# Minibinder substitutions against Trapa thioredoxin

An exposed tryptophan, just ahead of the two active-site cysteines, is the landmark of this site on Trapa thioredoxin. All structures and effects described here came from computational prediction, and none was confirmed by experiment.

Target sequence: MSAQEVQDLVRGERNVPLIIDFYATWCGPCILMAQELEMLAVQYESNAMIVKVDTDDEYEFARDMQVRGLPTLYFISPDPNKEAIRTEGLVPIQMMRDIIDNEM

Starting minibinder: GLVEYSDLSYVVQLAIFVAYQGLREYTLDDFDSEEDWEDFLEEAFDEEFVDYLEENGDDTEYSEEEEDQAFAIFYEYQLSAYEFERRMRRRRRR

Backbone model:
């Protein structure tokens, strides 16, 4: 997904969490994260939006989002008053579920 | 490896995640060679991993192969973070 498309989702009104996966095709752990996110997407279906950003294609956006290592996830609440949650490294799927269920 | 990440228990997966958070600051730039860096990380990871599981793992058992796989995953994180930063630096020079 392009940086503009993701920024439109961030600014737009949603009633579900947005999860942004910053990755690169040469990043081994990113492949493992993608598998976890596929399972998460099935579990949450229409109850979360999960999008991926290739940092080689969108390096300025990745820099602006202060990505310093891969993979990096952003969890963005539909509530504009809640702060985004940022994680670096491979996040266990149960931790992702806990964030979505309890912190969004 | 013979052990997949998904075969690791949740607390072992957390141990890897936590070790990365604590050790990510030690990049290849701080070492004379990749071999020295990997050797340092292997020793440091073993200590962090064991400490975490002793505090949080409820005597969770894990095999030598599982610990070896955990380190391999951890080390891939370290390599990926280093390579990402290198690529971001190159783009600034344009």

The binder's first helix lay along target residues Glu88 to Met95. Its third helix and tail ran past the target's Pro29 and Trp26 toward Asp56 and Tyr59. Every substitution below was made in the binder, on the best design so far.

## Q13V/S80M/R87V

Gln13 packed on the target's Pro92, and Ser80 grazed Trp26 through Pro29 and Leu70. Arg87 lay against target Trp26 and formed a salt bridge with Asp56.

With these substitutions, the binder was predicted to be far inferior, and it was dropped. No reliable pose emerged. Methionine may have crowded the active-site surface, while valine could not keep the salt bridge.

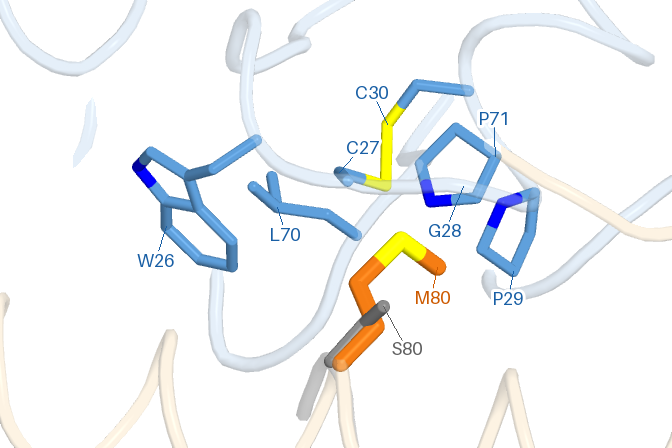
S80M overlaid on the earlier pose near Trp26, Pro29 and Leu70, with the old side chain gray, the new one orange and target residues blue. The close-ups each come from a single predicted structure, whose polar contacts are dashed; only those that persist from model to model count as bonds in the text.

## Y77F/E83K/R91Y

Tyr77 packed on the target's Pro29, Pro71, Gly89 and Leu90 and hydrogen-bonded to the Leu90 backbone. Glu83 rested on target Trp26, and Arg91 paired with Asp56 while touching Tyr59.

Predicted affinity was higher, making this the best design so far. Phe77 kept the packing without the hydrogen bond, Lys83 stayed on Trp26, and Tyr91 hydrogen-bonded to Asp56 beside Tyr59. The binder's Tyr20 also gained a hydrogen bond to target Glu88, which may have helped, although no single substitution could be credited.

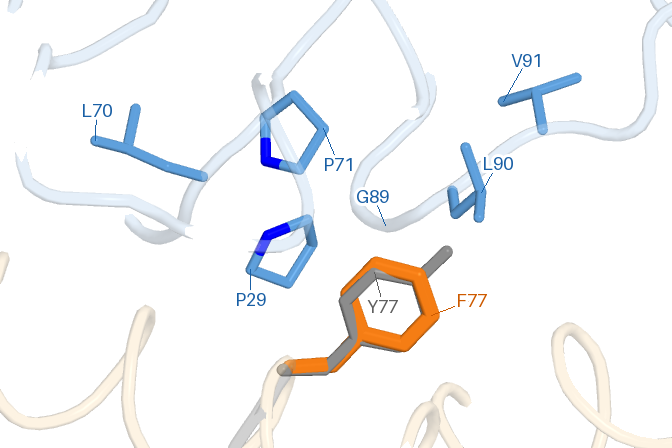
Y77F among target Pro29, Pro71, Gly89 and Leu90.

## S6Q/F17R/L79K

Phe17 packed on the target's Val91 and Met95, whereas Ser6 and Leu79 had no lasting contact with the target.

Calculations indicated that this mutant strongly disfavored complex formation, and it was discarded. With no dependable pose, the cause stayed unclear. Lysine in place of Leu79 might have disturbed the binder's own packing.

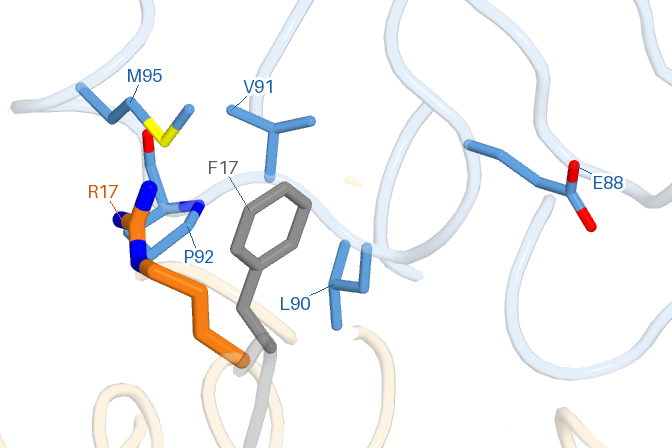
F17R superimposed on the earlier pose beside target Glu88, Leu90, Val91 and Met95.

## Y10H/L14F/R24E

Tyr10 lay on the target's Pro92 and Gln94, and Leu14 on Pro92. Arg24 formed a salt bridge with target Glu88, close to the like-charged Arg68.

In the model, the mutant bound far less favorably and was not kept. Phe14 reached both Pro92 and Met95, but His10 only brushed Gln94. Glu24 faced Glu88 with the same charge, and the binder's Tyr20 lost its hydrogen bond there. Repulsion and reduced cover over Pro92 were plausible causes.

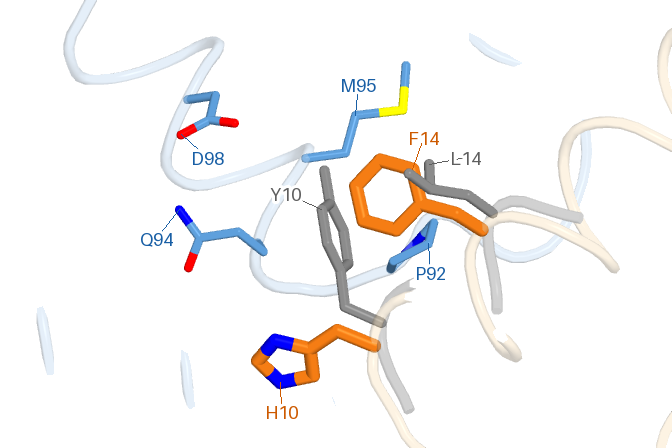
Y10H and L14F near target Pro92, Gln94 and Met95.

## R24Y/I73R/F84Y

Arg24 paired with the target's Glu88, and Ile73 lightly touched Leu90. Phe84 sat against target Thr55 and Val67 through Leu70.

The complex showed severely impaired predicted binding, so the substitutions were dropped. Tyr24 packed on and hydrogen-bonded to Arg68, Arg73 grazed Leu32, and Tyr84 added a hydrogen bond to the Val67 backbone. These gains apparently did not make up for losing both the salt bridge and binder Tyr20's hydrogen bond to Glu88.

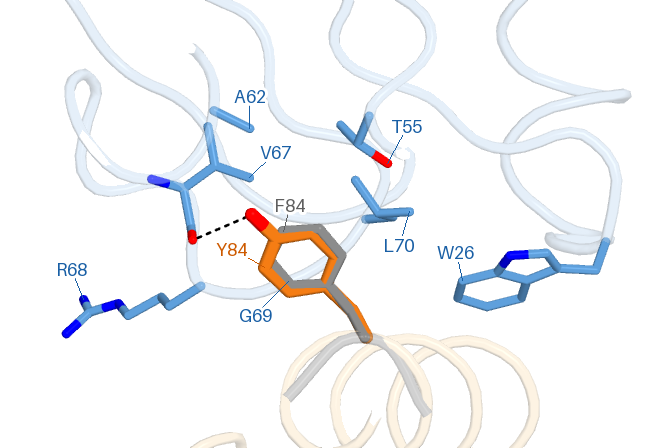
F84Y against target Thr55, Val67, Arg68 and Leu70.

## F17L/E76W/F77Y

Phe17 covered the target's Val91 and Met95, and Glu76 touched Pro29. Phe77 packed on target Pro29, Pro71, Gly89 and Leu90.

This complex was computed to bind much less tightly and was set aside. Leu17 traded Val91 for Gly89, while Trp76 spread over Gly28, Pro29 and Leu32. Tyr77 kept only Pro29 and Leu90, without its original hydrogen bond. The bulky tryptophan may have kept its neighbor from seating fully.

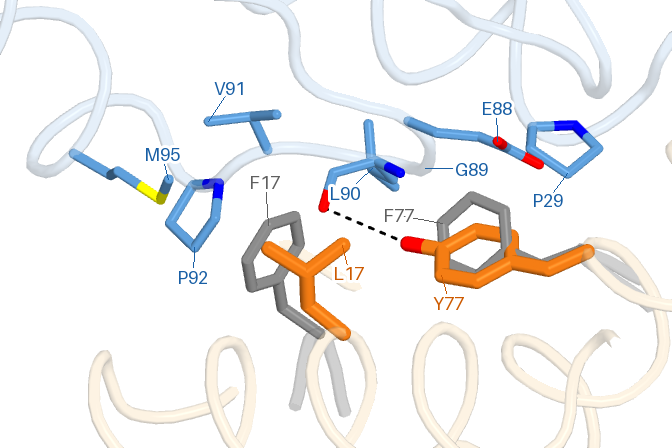
F17L and F77Y with target Pro29, Gly89, Leu90, Val91 and Met95.

## F17R/F77Q/Y91R

Phe17 lay on the target's Val91 and Met95, and Phe77 on Pro29, Pro71, Gly89 and Leu90. Tyr91 hydrogen-bonded to target Asp56 and packed on Tyr59.

With these installed, the binder was predicted to be superior, and it became the best design so far. Arg17 hydrogen-bonded to the Glu88 and Leu90 backbone while still touching Met95, although binder Gln21 lost its own bond to the Glu88 backbone. Gln77 packed on Pro29 and Leu90 and bonded to the Leu90 backbone. Arg91 restored the Asp56 salt bridge.

Long polar side chains probably suited this exposed stretch of target backbone, since they can both pack and form hydrogen bonds. F17R had also been part of S6Q/F17R/L79K, so its effect seemed to depend on the accompanying substitutions.

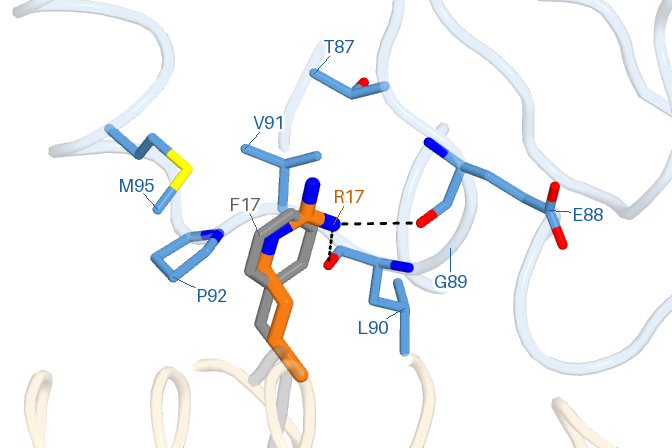
F17R beside target Glu88, Leu90 and Met95.

## L2K/E4H/K83E

Leu2 and Glu4 made no persistent target contact, and Lys83 rested on the target's Trp26.

Predicted affinity stayed about where it was, and the best design so far was retained. Lys2 and His4 remained off the interface, while Glu83 still packed on Trp26. That contact likely relied on the side chain's carbon stem more than its charge.

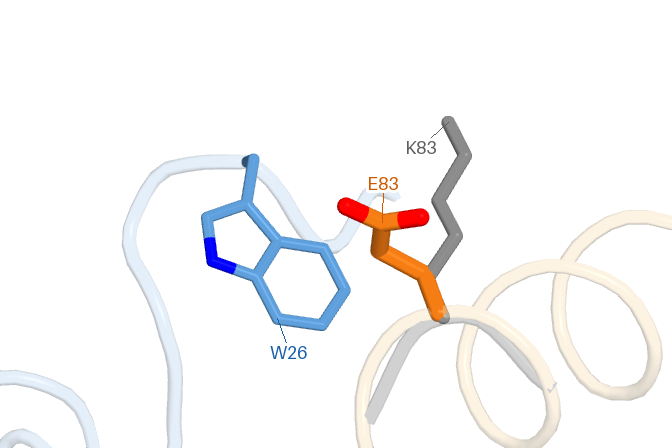
K83E next to target Trp26.

## Y20H/F84Y/E85W

Tyr20 hydrogen-bonded to the target's Glu88 and packed on Glu88 and Gly89. Phe84 contacted target Thr55, Val67, Arg68 and Leu70, and Glu85 skimmed Arg68.

Calculations indicated that complex formation was heavily disfavored, and the mutant was dropped. It had no trustworthy pose. The shorter histidine may have failed to reach Glu88, and tryptophan may have crowded Arg68.

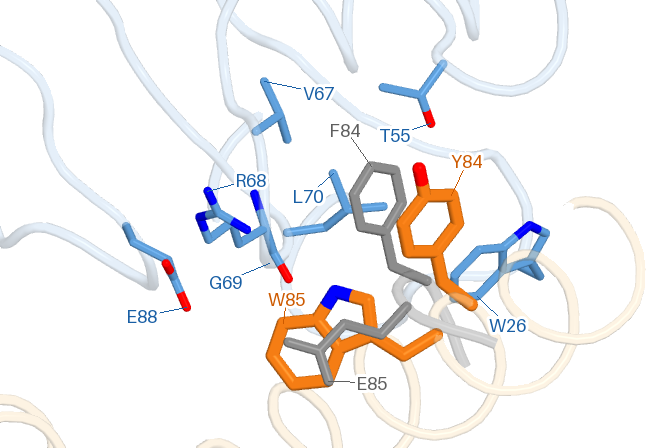
F84Y and E85W overlaid on the earlier pose near target Thr55, Val67, Arg68 and Leu70.

## R17E/A81F/E85A

Arg17 bonded to the backbone of the target's Glu88 and Leu90 and touched Met95. Ala81 grazed target Arg68 and Gly69, and Glu85 grazed Arg68.

The modelled mutant bound far less favorably and was discarded. It adopted a different pose, with Glu17 on Gly28, Pro29 and Leu32, and Phe81 on Trp26, Cys27, Pro29 and Leu70. Ala85 still brushed Arg68. Glutamate cannot donate hydrogen bonds to backbone carbonyls, and this, with the extra bulk at binder position 81, may have displaced the binder.

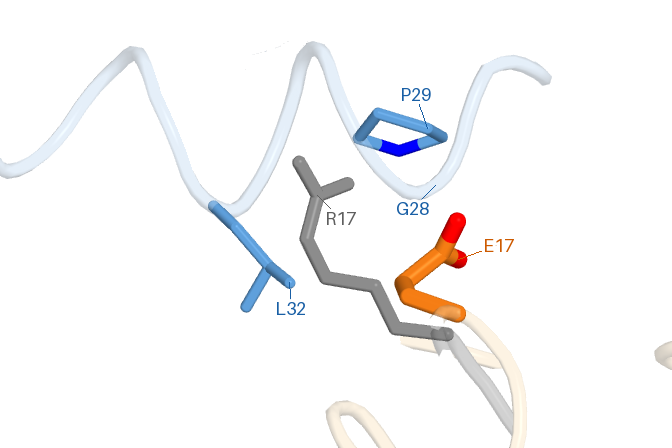
R17E near target Gly28, Pro29 and Leu32, with the old binder laid onto the new pose.

## V3I/R17I/W37F

Val3 and Trp37 had no steady contact with the target. Arg17 touched the target's Met95 and bonded to the Glu88 and Leu90 backbone.

The complex showed impaired predicted binding and was not carried forward. Ile3 and Phe37 stayed off the interface, and Ile17 packed on Gly89 and Val91. The binder's Gln21 regained its bond to the Glu88 backbone, and its Tyr5 and Leu14 added packing, but this apparently did not replace arginine's hydrogen bonds.

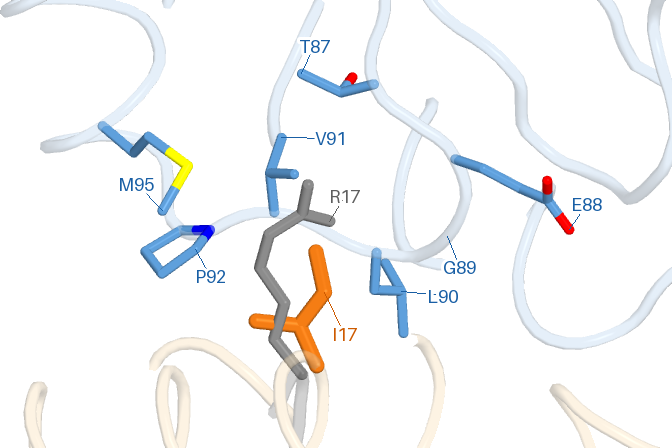
R17I beside target Glu88, Gly89, Leu90 and Val91.

## Y10H/S80R/K83D

Tyr10 covered the target's Pro92 and Gln94, and Lys83 lay on Trp26. Ser80 lightly touched target Trp26 through Pro29 and Leu70.

The complex was expected to bind much less tightly, and the mutant was dropped. No convincing pose was found. Arginine, like methionine earlier, may have been too large for position 80, though the shorter side chains at 10 and 83 could also have cost packing.

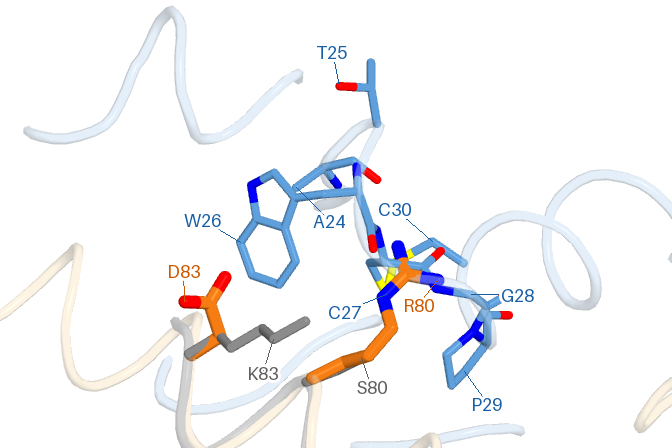
S80R and K83D superimposed on the earlier pose near target Trp26, Cys27, Gly28 and Pro29.

## Y20L/Q77M/R91W

Tyr20 hydrogen-bonded to the target's Glu88, and Gln77 to the Leu90 backbone. Arg91 formed a salt bridge with target Asp56 and packed on Tyr59.

With these substitutions, the binder was predicted to be far inferior and was set aside. Leu20 lost steady contact, and Trp91 kept only Tyr59. Met77 packed on Pro29, Pro71, Gly89 and Leu90 without a hydrogen bond, and binder Arg24 lost a bond to the Arg68 backbone. Since Phe77 had managed without its hydrogen bond, the losses at Glu88 and Asp56 seemed likelier causes.

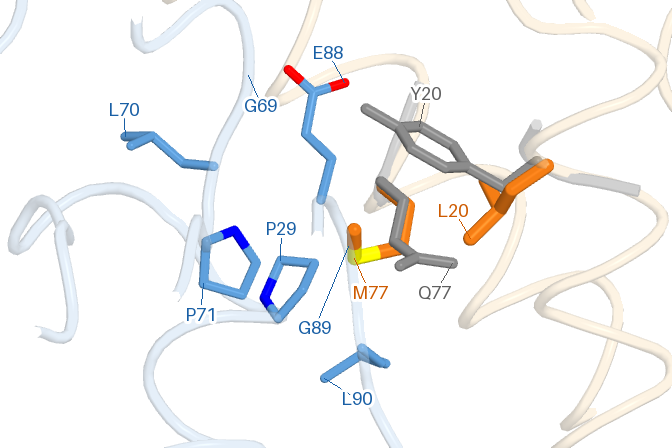
Q77M and Y20L with target Pro29, Pro71, Glu88, Gly89 and Leu90.

## Y20F/R87I/R91Y

Tyr20 hydrogen-bonded to the target's Glu88. Arg87 and Arg91 both paired with target Asp56, packing on Trp26 and Tyr59 respectively.

Predicted affinity was far lower, and the mutant was not kept. Its pose could not be established. Tyr91 had been tolerated while Arg87 was present, so the missing hydroxyl at position 20, or the loss of both positive charges at Asp56, was a more likely explanation.

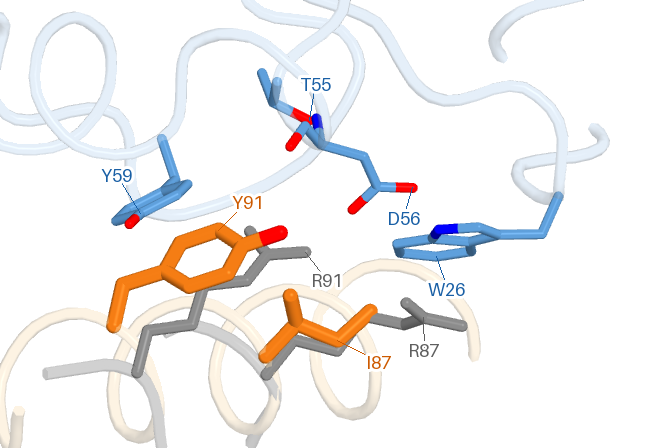
R91Y and R87I overlaid on the earlier pose near target Trp26, Asp56 and Tyr59.

## L14E/Y20L/A81L

Leu14 skimmed the target's Pro92 and Met95, and Ala81 skimmed Arg68 and Gly69. Tyr20 packed on target Glu88 and Gly89, hydrogen-bonding to the former.

Calculations indicated that these substitutions strongly disfavored the complex, and they were dropped. Glu14 packed on Pro92, but Leu20 and Leu81 made only glancing contacts. The binder's Arg17 and Arg24 lost their bonds to the target backbone, suggesting that Tyr20 had helped to position the first helix.

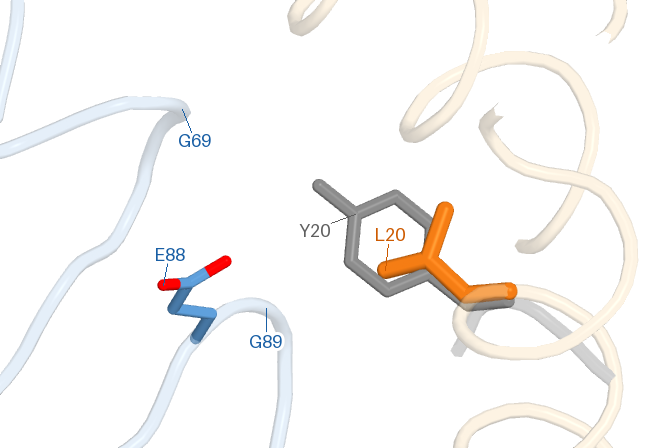
Y20L beside target Gly69, Glu88 and Gly89.

## S80F/F84W/R91D

Ser80 grazed the target's Trp26 through Pro29 and Leu70, and Phe84 packed on Thr55, Val67, Arg68 and Leu70. Arg91 paired with target Asp56 beside Tyr59.

In the model, this mutant bound far less favorably and was discarded. No credible pose resulted. The larger side chains probably crowded the surface around Trp26 and Leu70, and aspartate would be expected to repel Asp56.

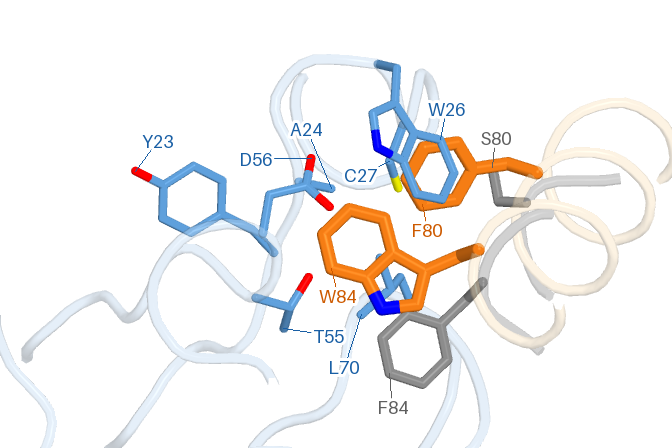
F84W and S80F superimposed on the earlier pose near target Trp26, Cys27, Thr55 and Leu70.

## The resulting design

The best design overall came from Y77F/E83K/R91Y followed by F17R/F77Q/Y91R, a net change of F17R/Y77Q/E83K. It was predicted to bind far better than the starting design, with a confidently modelled interface.

Final sequence: GLVEYSDLSYVVQLAIRVAYQGLREYTLDDFDSEEDWEDFLEEAFDEEFVDYLEENGDDTEYSEEEEDQAFAIFYEQQLSAYKFERRMRRRRRR

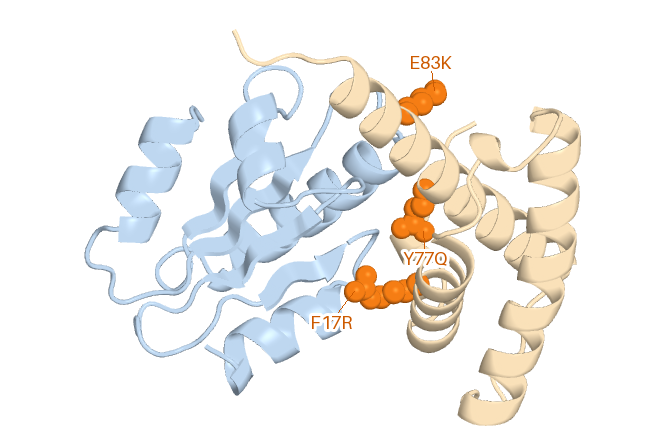
The final complex, with the target pale blue, the binder pale orange and side chains that differ from the start as orange spheres.

## What the target wants from a binder

Because substitutions came in groups, preferences at single positions remain inferences. Along the target's Glu88 to Leu90, the predictions favored hydrogen-bond donors: binder Arg17 and Gln77 for the backbone, and Tyr20 and Arg24 for the Glu88 side chain. Phenylalanine was also accommodated at 77.

Elsewhere, they favored binder Tyr10 over target Pro92 and Gln94, and binder Phe84 against Thr55, Val67, Arg68 and Leu70. Binder Arg87 bridged target Trp26 and Asp56, supported by arginine or tyrosine at 91. Position 83 accepted either lysine or glutamate against Trp26.

The predictions argued against enlarging the binder's Ser80, Ala81 or Phe84, replacing its Tyr20 or Arg87, or placing acidic side chains opposite the target's Glu88 or Asp56. They did not favor trading polar contacts for extra hydrophobic bulk.